Designing a nanobody against a cupin domain-containing protein

The target is a cupin domain-containing protein from Actinomycetota.

Target sequence: MGATLYELAPDAPETRMHMHFGAEEMFFVLSGRPLFRNQQGNEELAPGDFVFCPEGRAGLHTFSNPTEEPAQILAISAGSFPDVVAYPEHGYAWVATRDPDPELLARGGDPGIIARFEIPIE

Starting nanobody, numbered sequentially along the chain: QVQLVESGGGLVQSGDSLRLSCTASGRSISSFTIGWYRQAPGKRRELVADIIFEGRTKYADSVKGRFTISRDNTKDTVYLQMNSLKPEDTAVYYCNAFYERENKDYWGKGTQVTVSS

The predicted pose of the binder on its target:
């Protein structure tokens, strides 16, 4: 289980719309009014709000901050390796493992991402 | 943890070229998807170009054919060559590094590009 604090600057554009196949995520708004987008559309969030993003397509999500104030979001994730993360709007996916791959280190890049590949753009 | 410094902005005339540079420190840019965004007054920040894995590039429709993004991992630097500039290209241009593993964006402070008619 992991936790990450995200800070979205004023007017921050959307993070990359993505889904995990090896993890699920919950997001708690600590401050600001970030904009959450999933398959159902946009929703402005407020401090104290929480959203759940399960594994797979049901968990597709992105955040933006179309406001003049920063927003802080606590992300809590649970999952296992390998994870596959897909970015349908950008047309790619990647596979992560726990252990670094020495061949990927030699080519430059994140040694924990063992493969990247194209997927259909949606 | 990662710092991005943009340079190369300025005032130019319509039809001119500019080359923006973004140098990363703290981590090698080979670990990131690197790109450029821009924000004009009163508008939202928009993607201009990025380099995804293994050098594949993506461009906004409004800049295709005029702008070229490239990277030099040995210098931890990404470039945006902007040709045939138009007044509508006037904006603050921001370097972005996306750390895929954490789904985390890092931003530079921006460099102003102004294109006069």
């Amino acid at each position: 289980m992991g936790a990450t604090l995200y800070e979205l600057a004023p007017d921050a554009p959307e993070t990359r719309m993505h889904m995990h196949f090896g993890a699920e995520e919950m997001f708690f708004v600590l401050s600001g009014r970030p904009l959450f987008r999933n398959q159902q559309g946009n929703e402005e969030l407020a401090p104290g709000d929480f959203v759940f993003c399960p594994e797979g397509r049901a968990g597709l999500h992105t955040f933006s901050n179309p406001t003049e104030e920063p927003a802080q979001i606590l992300a809590i994730s649970a999952g296992s390796f390998p994870d596959v993360v897909a970015y349908p709007e950008h047309g790619y996916a990647w596979v992560a493992t726990r252990d670094p791959d020495p061949e990927l280190l030699a080519r430059g890049g994140d040694p924990g991402i063992i493969a990247r590949f194209e997927i259909p753009i949606e | 943890q990662v710092q991005l410094v943009e340079s190369g902005g300025g005032l130019v005339q319509s039809g001119d070229s500019l080359r923006l540079s973004c140098t990363a420190s703290g981590r090698s840019i080979s670990s990131f998807t690197i790109g450029w965004y821009r924000q004009a007054p009163g508008k939202r920040r928009e993607l201009v170009a990025d380099i995804i894995f293994e050098g594949r590039t993506k461009y906004a429709d409004s800049v295709k054919g005029r702008f070229t993004i490239s990277r030099d991992n040995t210098k931890d630097t990404v470039y945006l060559q902007m040709n045939s500039l138009k007044p509508e290209d006037t904006a603050v241009y921001y370097c972005n590094a996306f750390y895929e593993r954490e789904n985390k964006d890092y931003w530079g402070k921006g460099t102003q590009v102004t294109v006069s008619s």

All structures and binding outcomes here are computed predictions, not measurements.

Q: The starting binder has no reliable pose, so its CDR3 residues N96 and F98 have no known partners. Judge the N96S and F98D variant: does binding drop?

A: No, predicted binding holds steady. A smaller polar side chain and a negative charge still leave the pose unsettled, and the start remains the running best.

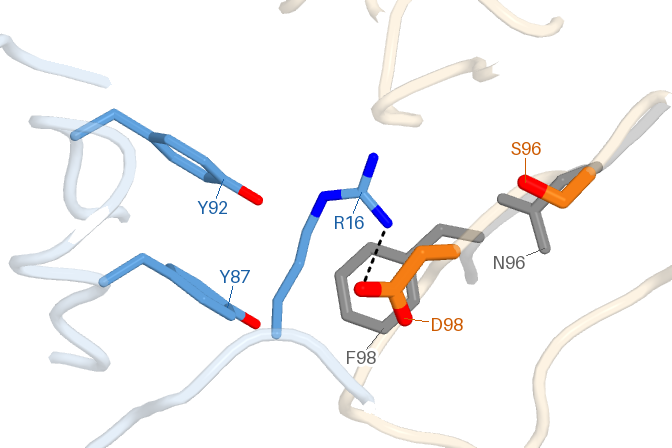
Binder substitutions F98D and N96S near target R16, Y87 and Y92, with old side chains gray, new ones orange and target residues blue. In every panel, a dashed line is a polar contact in that particular model; some don't hold up in repeat predictions, and the text doesn't count them.

Q: Binder I52, in CDR2, likewise has no defined contacts. Can I52L with F98Y out-bind the running best?

A: Yes, it is predicted to, and both are kept. A pose emerges with L52 against target R16's fellow arginine R116, while Y98 rests on target R16 and Y87 and hydrogen bonds to Y87. The added hydroxyl may anchor the ring, though either substitution could contribute.

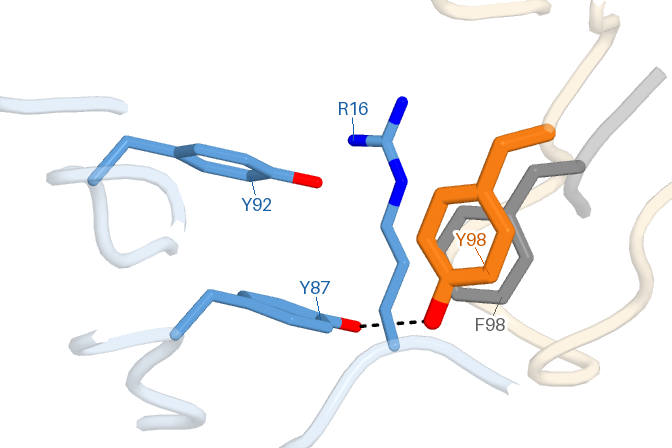
Binder F98Y with target R16, Y87 and Y92.

Q: Binder Y99 hydrogen bonds to target D110. Is Y99R worth making?

A: Probably not; binding is predicted to fall. The pose becomes uncertain. Arginine might seem a natural partner for aspartate, but it apparently cannot stand in for tyrosine in this arrangement.

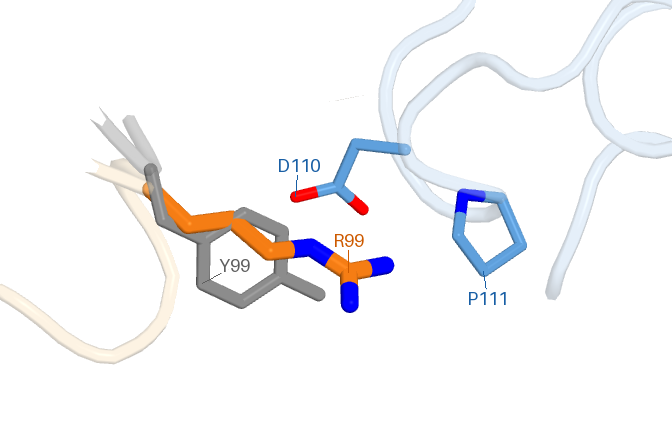
Binder Y99R with target D110 and P111.

Q: Binder S31, in CDR1, grazes target G108, G109 and D110, while Y98 engages target R16 and Y87. Would S31G with Y98I strengthen the grip?

A: No, the predicted grip weakens greatly, and no dependable pose remains. Isoleucine lacks both ring and hydroxyl, a likely cause, although glycine may also loosen CDR1.

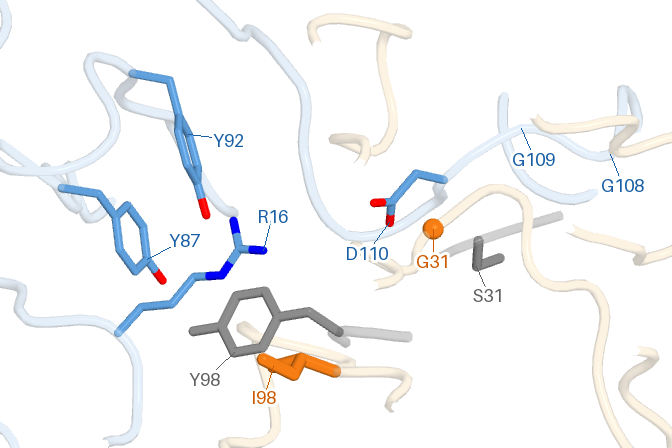
Binder Y98I and S31G with target R16, Y87, Y92 and G108 to D110.

Q: In CDR2, binder F53 lies against target G109 and R116; in CDR3, R101 lies against target G112. Judge F53P with R101L: does binding drop?

A: No, computed binding holds steady, and the pair is not adopted. P53 keeps only target R116, but L101 reaches target W94, D110, G112 and I113, and binder L52 gains target Y92. Gains and losses may cancel.

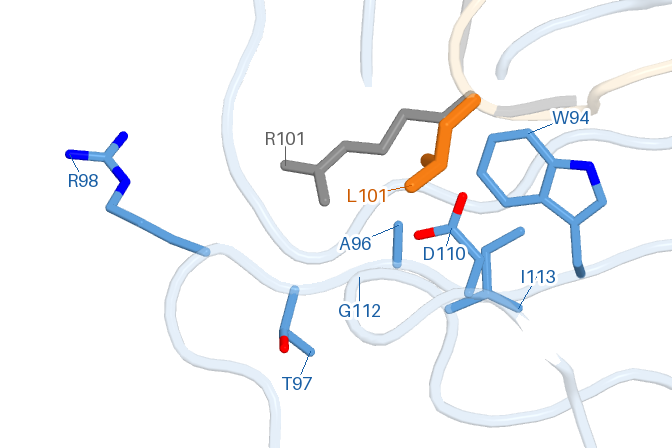
Binder R101L with target W94, D110, G112 and I113.

Q: Binder F32, in CDR1, makes no lasting contact. Can F32Y out-bind the running best?

A: No, the prediction is a tie. Y32 finds no steady partner either, which may explain the result. Binder T33 settles onto target R16, and binder L52 and F53 onto target Y92, without evident benefit.

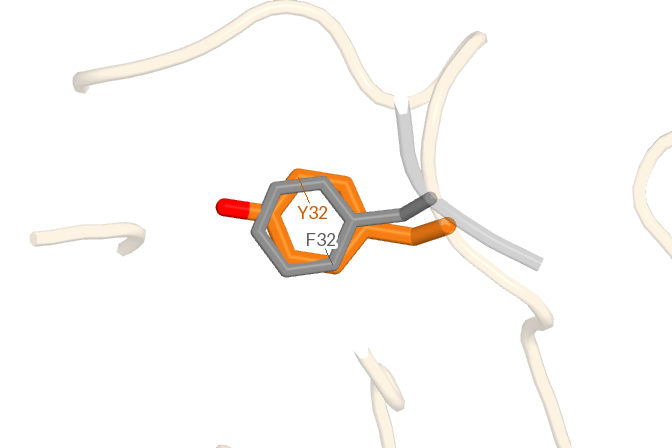
Binder F32Y, with no target residue near enough to draw.

Q: Back to binder R101, resting on target G112. Is R101L worth making alone?

A: Not for binding; little change is expected, so arginine stays. L101 meets target P111 and I113, and binder L52 gains target Y92. Leucine suits these nonpolar neighbors, but seems only to trade one contact for others.

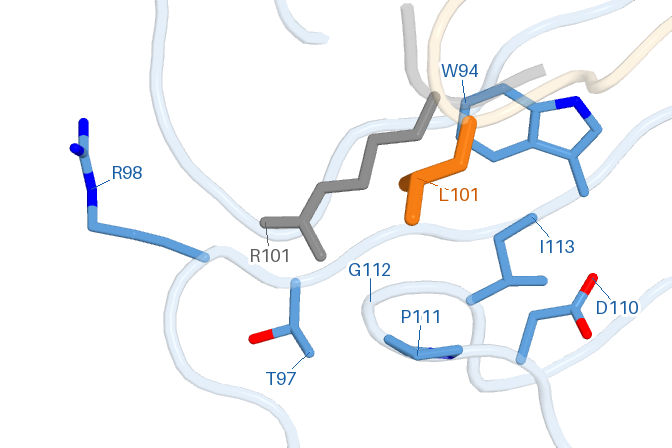
Binder R101L with target W94, P111, G112 and I113.

Q: Binder R56, in CDR2, leans on target E118, and Y98 sits on target R16 and Y87, hydrogen bonding to the latter. Would R56S with Y98F strengthen the grip?

A: No, the modelled grip weakens and the pose becomes unreliable. Phenylalanine has no hydroxyl for that bond, a plausible cause, but shortening residue 56 could matter too.

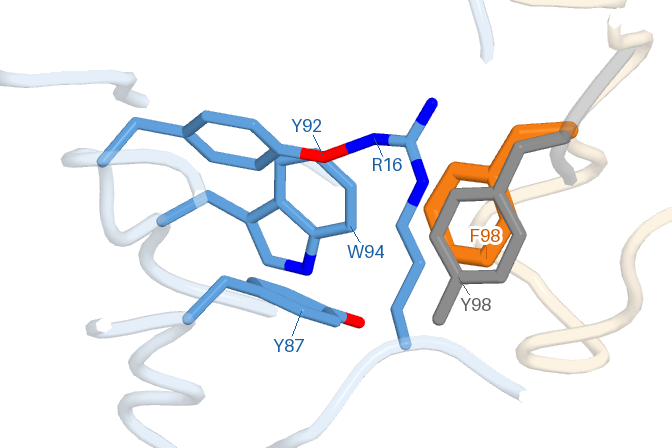
Binder Y98F with target R16, Y87, Y92 and W94.

Q: Binder T33, in CDR1, only brushes target R16. Judge the T33P variant: does binding drop?

A: No, predicted binding climbs sharply, giving a new running best. P33 itself just skims target R16 and Y92, but the pose shifts. The binder's S31 backbone hydrogen bonds to target R116, F32 meets target D110, and L52 meets target Y92. Proline restricts the backbone and may hold the loop in a shape that seats the whole binder better.

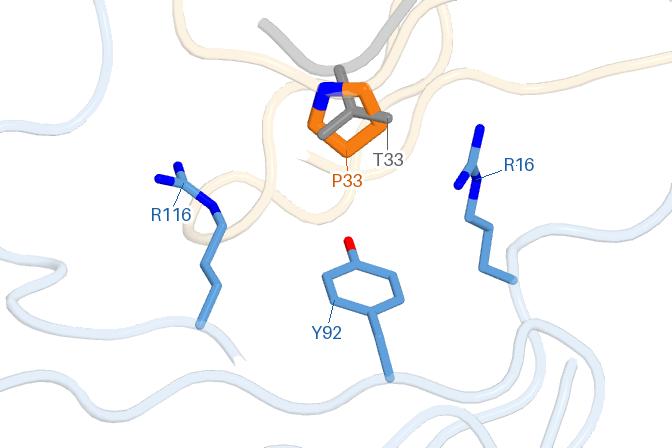
Binder T33P with target R16, Y92 and R116.

Q: Binder F53 now nestles against target Y92, R116 and F117. Can F53Y out-bind the running best?

A: No, they tie in the prediction, and F53 stays. Y53 retains only target R116, and binder N96 loses a hydrogen bond to target R16. This suggests the ring's aromatic contacts contribute little.

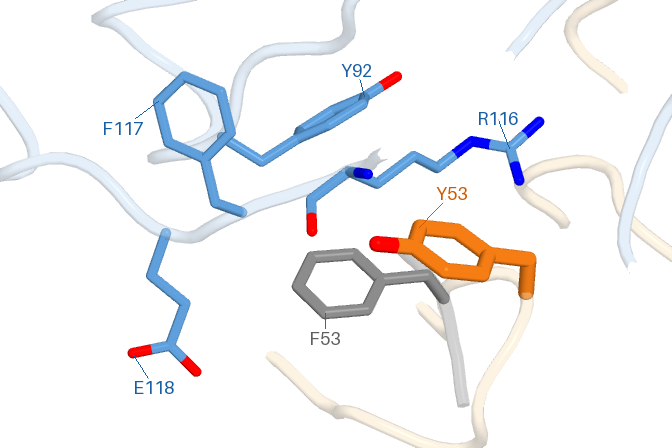
Binder F53Y with target Y92, R116, F117 and E118.

Q: Binder R56 now forms a salt bridge with target E118, while nearby K58 hydrogen bonds to the target's E89 backbone and touches its H90. Are R56S and K58A worth making?

A: Not for binding; about the same is expected, so neither is kept. S56 hydrogen bonds to target E118, perhaps partly replacing the salt bridge. A58 has no stable contact, so the lysine looks dispensable.

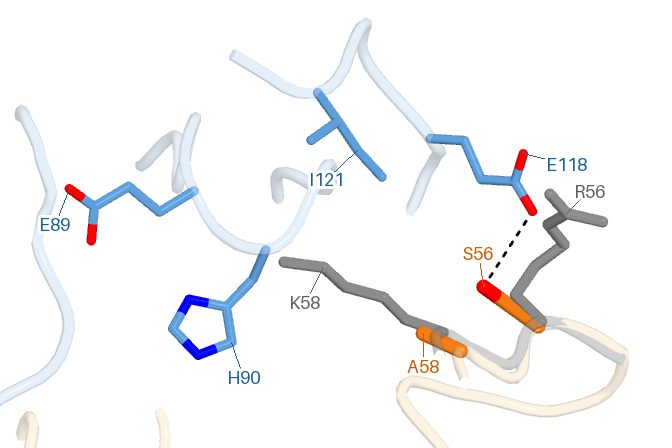
Binder R56S and K58A with target E89, H90, E118 and I121.

Q: Binder P33 lightly touches target R16 and Y92. Would P33E strengthen the grip?

A: No, the predicted grip weakens severely, and the binder has no clear placement. Glutamate could in principle pair with the target's arginine, but proline's hold on the backbone probably matters more.

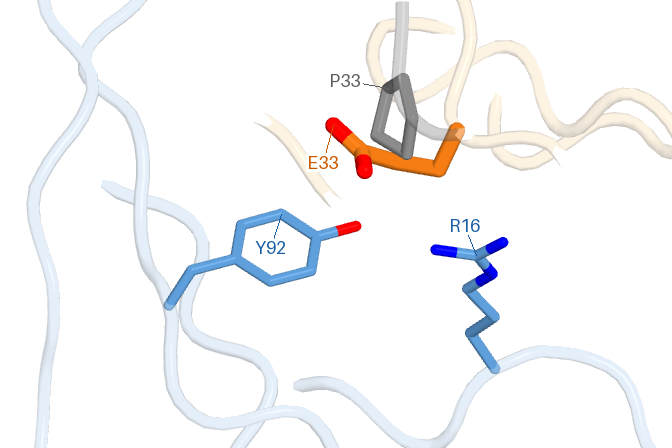
Binder P33E with target R16 and Y92.

Q: Binder R56 pairs with target E118, and Y98 still holds target R16 and Y87. Judge R56W with Y98F: does binding drop?

A: Yes, it is predicted to drop. W56 lies on target F117 and E118 without a salt bridge, and F98 keeps its packing without the hydrogen bond. Among other rearrangements, binder D50 loses its salt bridge to target R16, and binder E100 approaches the like-charged target D110. Poorer polar pairing probably costs binding, though neither substitution can take the blame alone.

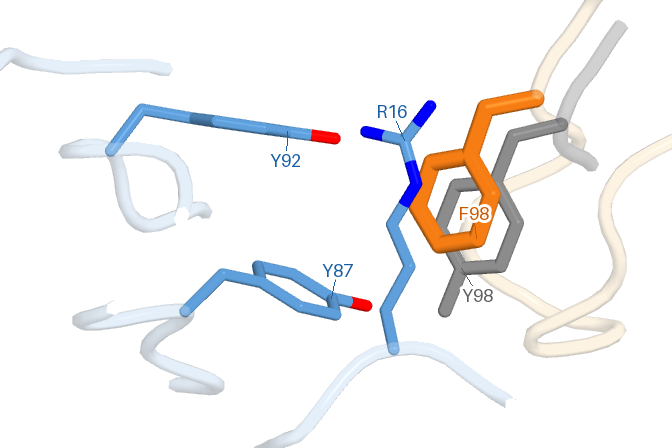
Binder Y98F with target R16, Y87 and Y92.

Q: Binder Y99 now lacks a steady partner, while R101 lies on target W94, D110 and I113, forming a salt bridge with D110. Can Y99D with R101L out-bind the running best?

A: Yes, in the prediction it can, and both carry forward. D99 has no steady partner either, and L101 keeps target W94 and I113. Binder S31, F32 and N96 lose their contacts with target R116, D110 and R16, respectively. Leucine may suit the hydrophobic patch in this pose, but the contacts do not explain the gain or show which substitution earns it.

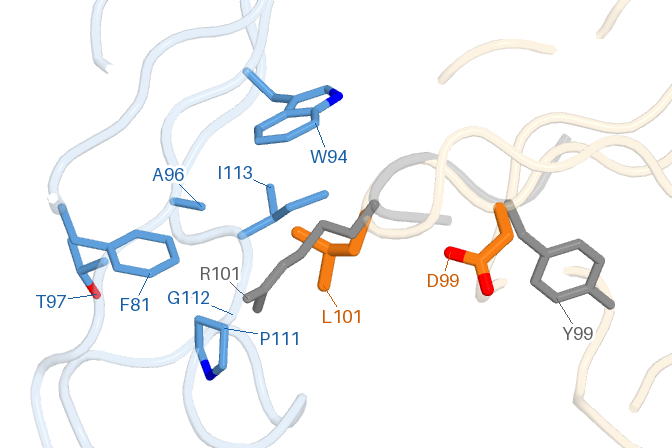
Binder R101L and Y99D with target W94, P111, G112 and I113.

Q: Binder P33 still only grazes target R16 and Y92. Is P33S worth making?

A: Probably not; a fall in binding is predicted. S33 makes the same light contacts, yet binder F53 leaves target F117 and binder E100 leaves target I113. Again, proline seems to act through loop shape.

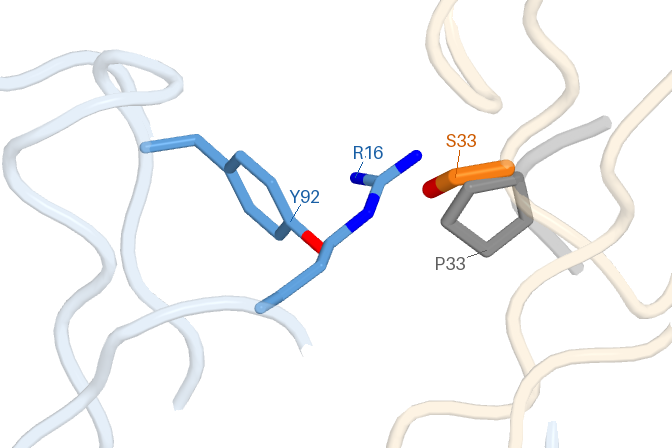
Binder P33S with target R16 and Y92.

Q: Binder Y98 rests on target R16 and Y87, with its hydrogen bond to Y87. Would Y98L strengthen the grip?

A: No, the computed grip is far weaker. L98 touches both residues but loses the bond. Binder F53 slips off target Y92 and F117, and L101 off target W94, although binder E100 gains a hydrogen bond there. Hydrophobic bulk apparently cannot replace tyrosine's flat ring and hydroxyl.

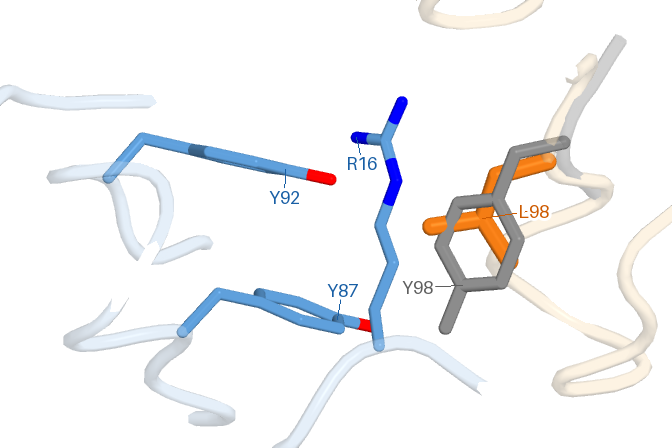
Binder Y98L with target R16, Y87 and Y92.

Q: Binder F53 contacts target Y92, R116 and F117. Judge F53P alone: does binding drop?

A: No, predicted binding climbs, and the substitution is kept. P53 touches only target R116, but binder S31 reaches target R107 and the binder's framework Y37 hydrogen bonds to target H90. Binder R27 also nears target R107, a possible repulsion. Proline may reshape CDR2 to improve the fit elsewhere. Its earlier tie, alongside R101L, suggests the benefit depends on the surrounding sequence.

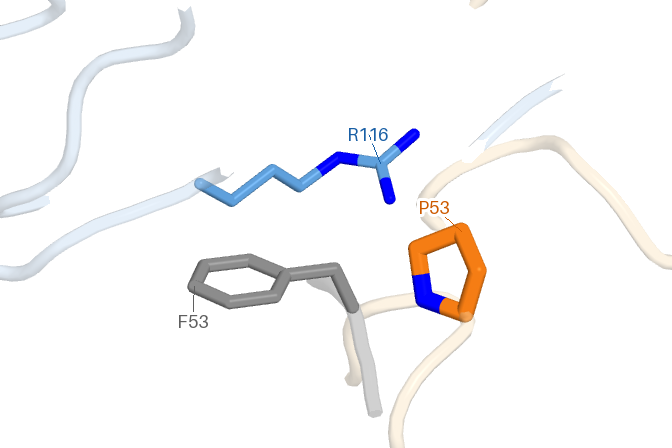
Binder F53P with target R116, the old binder laid onto the new pose.

The overall best design carries T33P, I52L, F53P, F98Y, Y99D and R101L. It is predicted to bind far better than the start, with a confidently modelled interface.

Final sequence: QVQLVESGGGLVQSGDSLRLSCTASGRSISSFPIGWYRQAPGKRRELVADILPEGRTKYADSVKGRFTISRDNTKDTVYLQMNSLKPEDTAVYYCNAYDELENKDYWGKGTQVTVSS

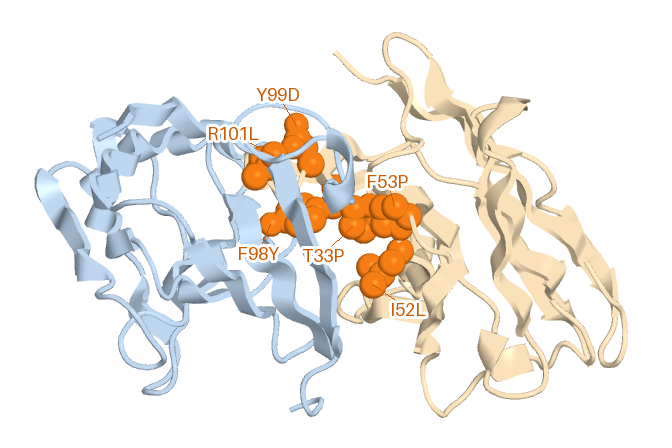
The final complex, with the target pale blue, the binder pale orange and side chains that differ from the start as orange spheres.

Against this target, the predictions most clearly favor tyrosine at binder position 98, lying on target R16 and Y87 and hydrogen bonding to Y87, and proline at 33, probably for loop shape. In the final setting they also favor proline at 53, beside target R116. Leucine at 52 covers target Y92, and leucine at 101 covers target W94, R107, P111 and I113, though each was adopted as part of a pair.

The favored design meets the target's arginines with acidic side chains: binder D50 pairs with target R16, E54 and E100 with target R116, and D99 with target R107. Conversely, binder R44 and R56 pair with target E14 and E118. The binder's framework also places Y37 at target H90, and R45 and W107 on target P13.

Binder positions 32, 56 and 58 appear to tolerate some change. The predictions argue against aliphatic side chains at 98 and probably against removing its hydroxyl, against serine or glutamate at 33, and against arginine at 99, at least in the earlier pose. A nearby opposite charge is not enough reason for a substitution.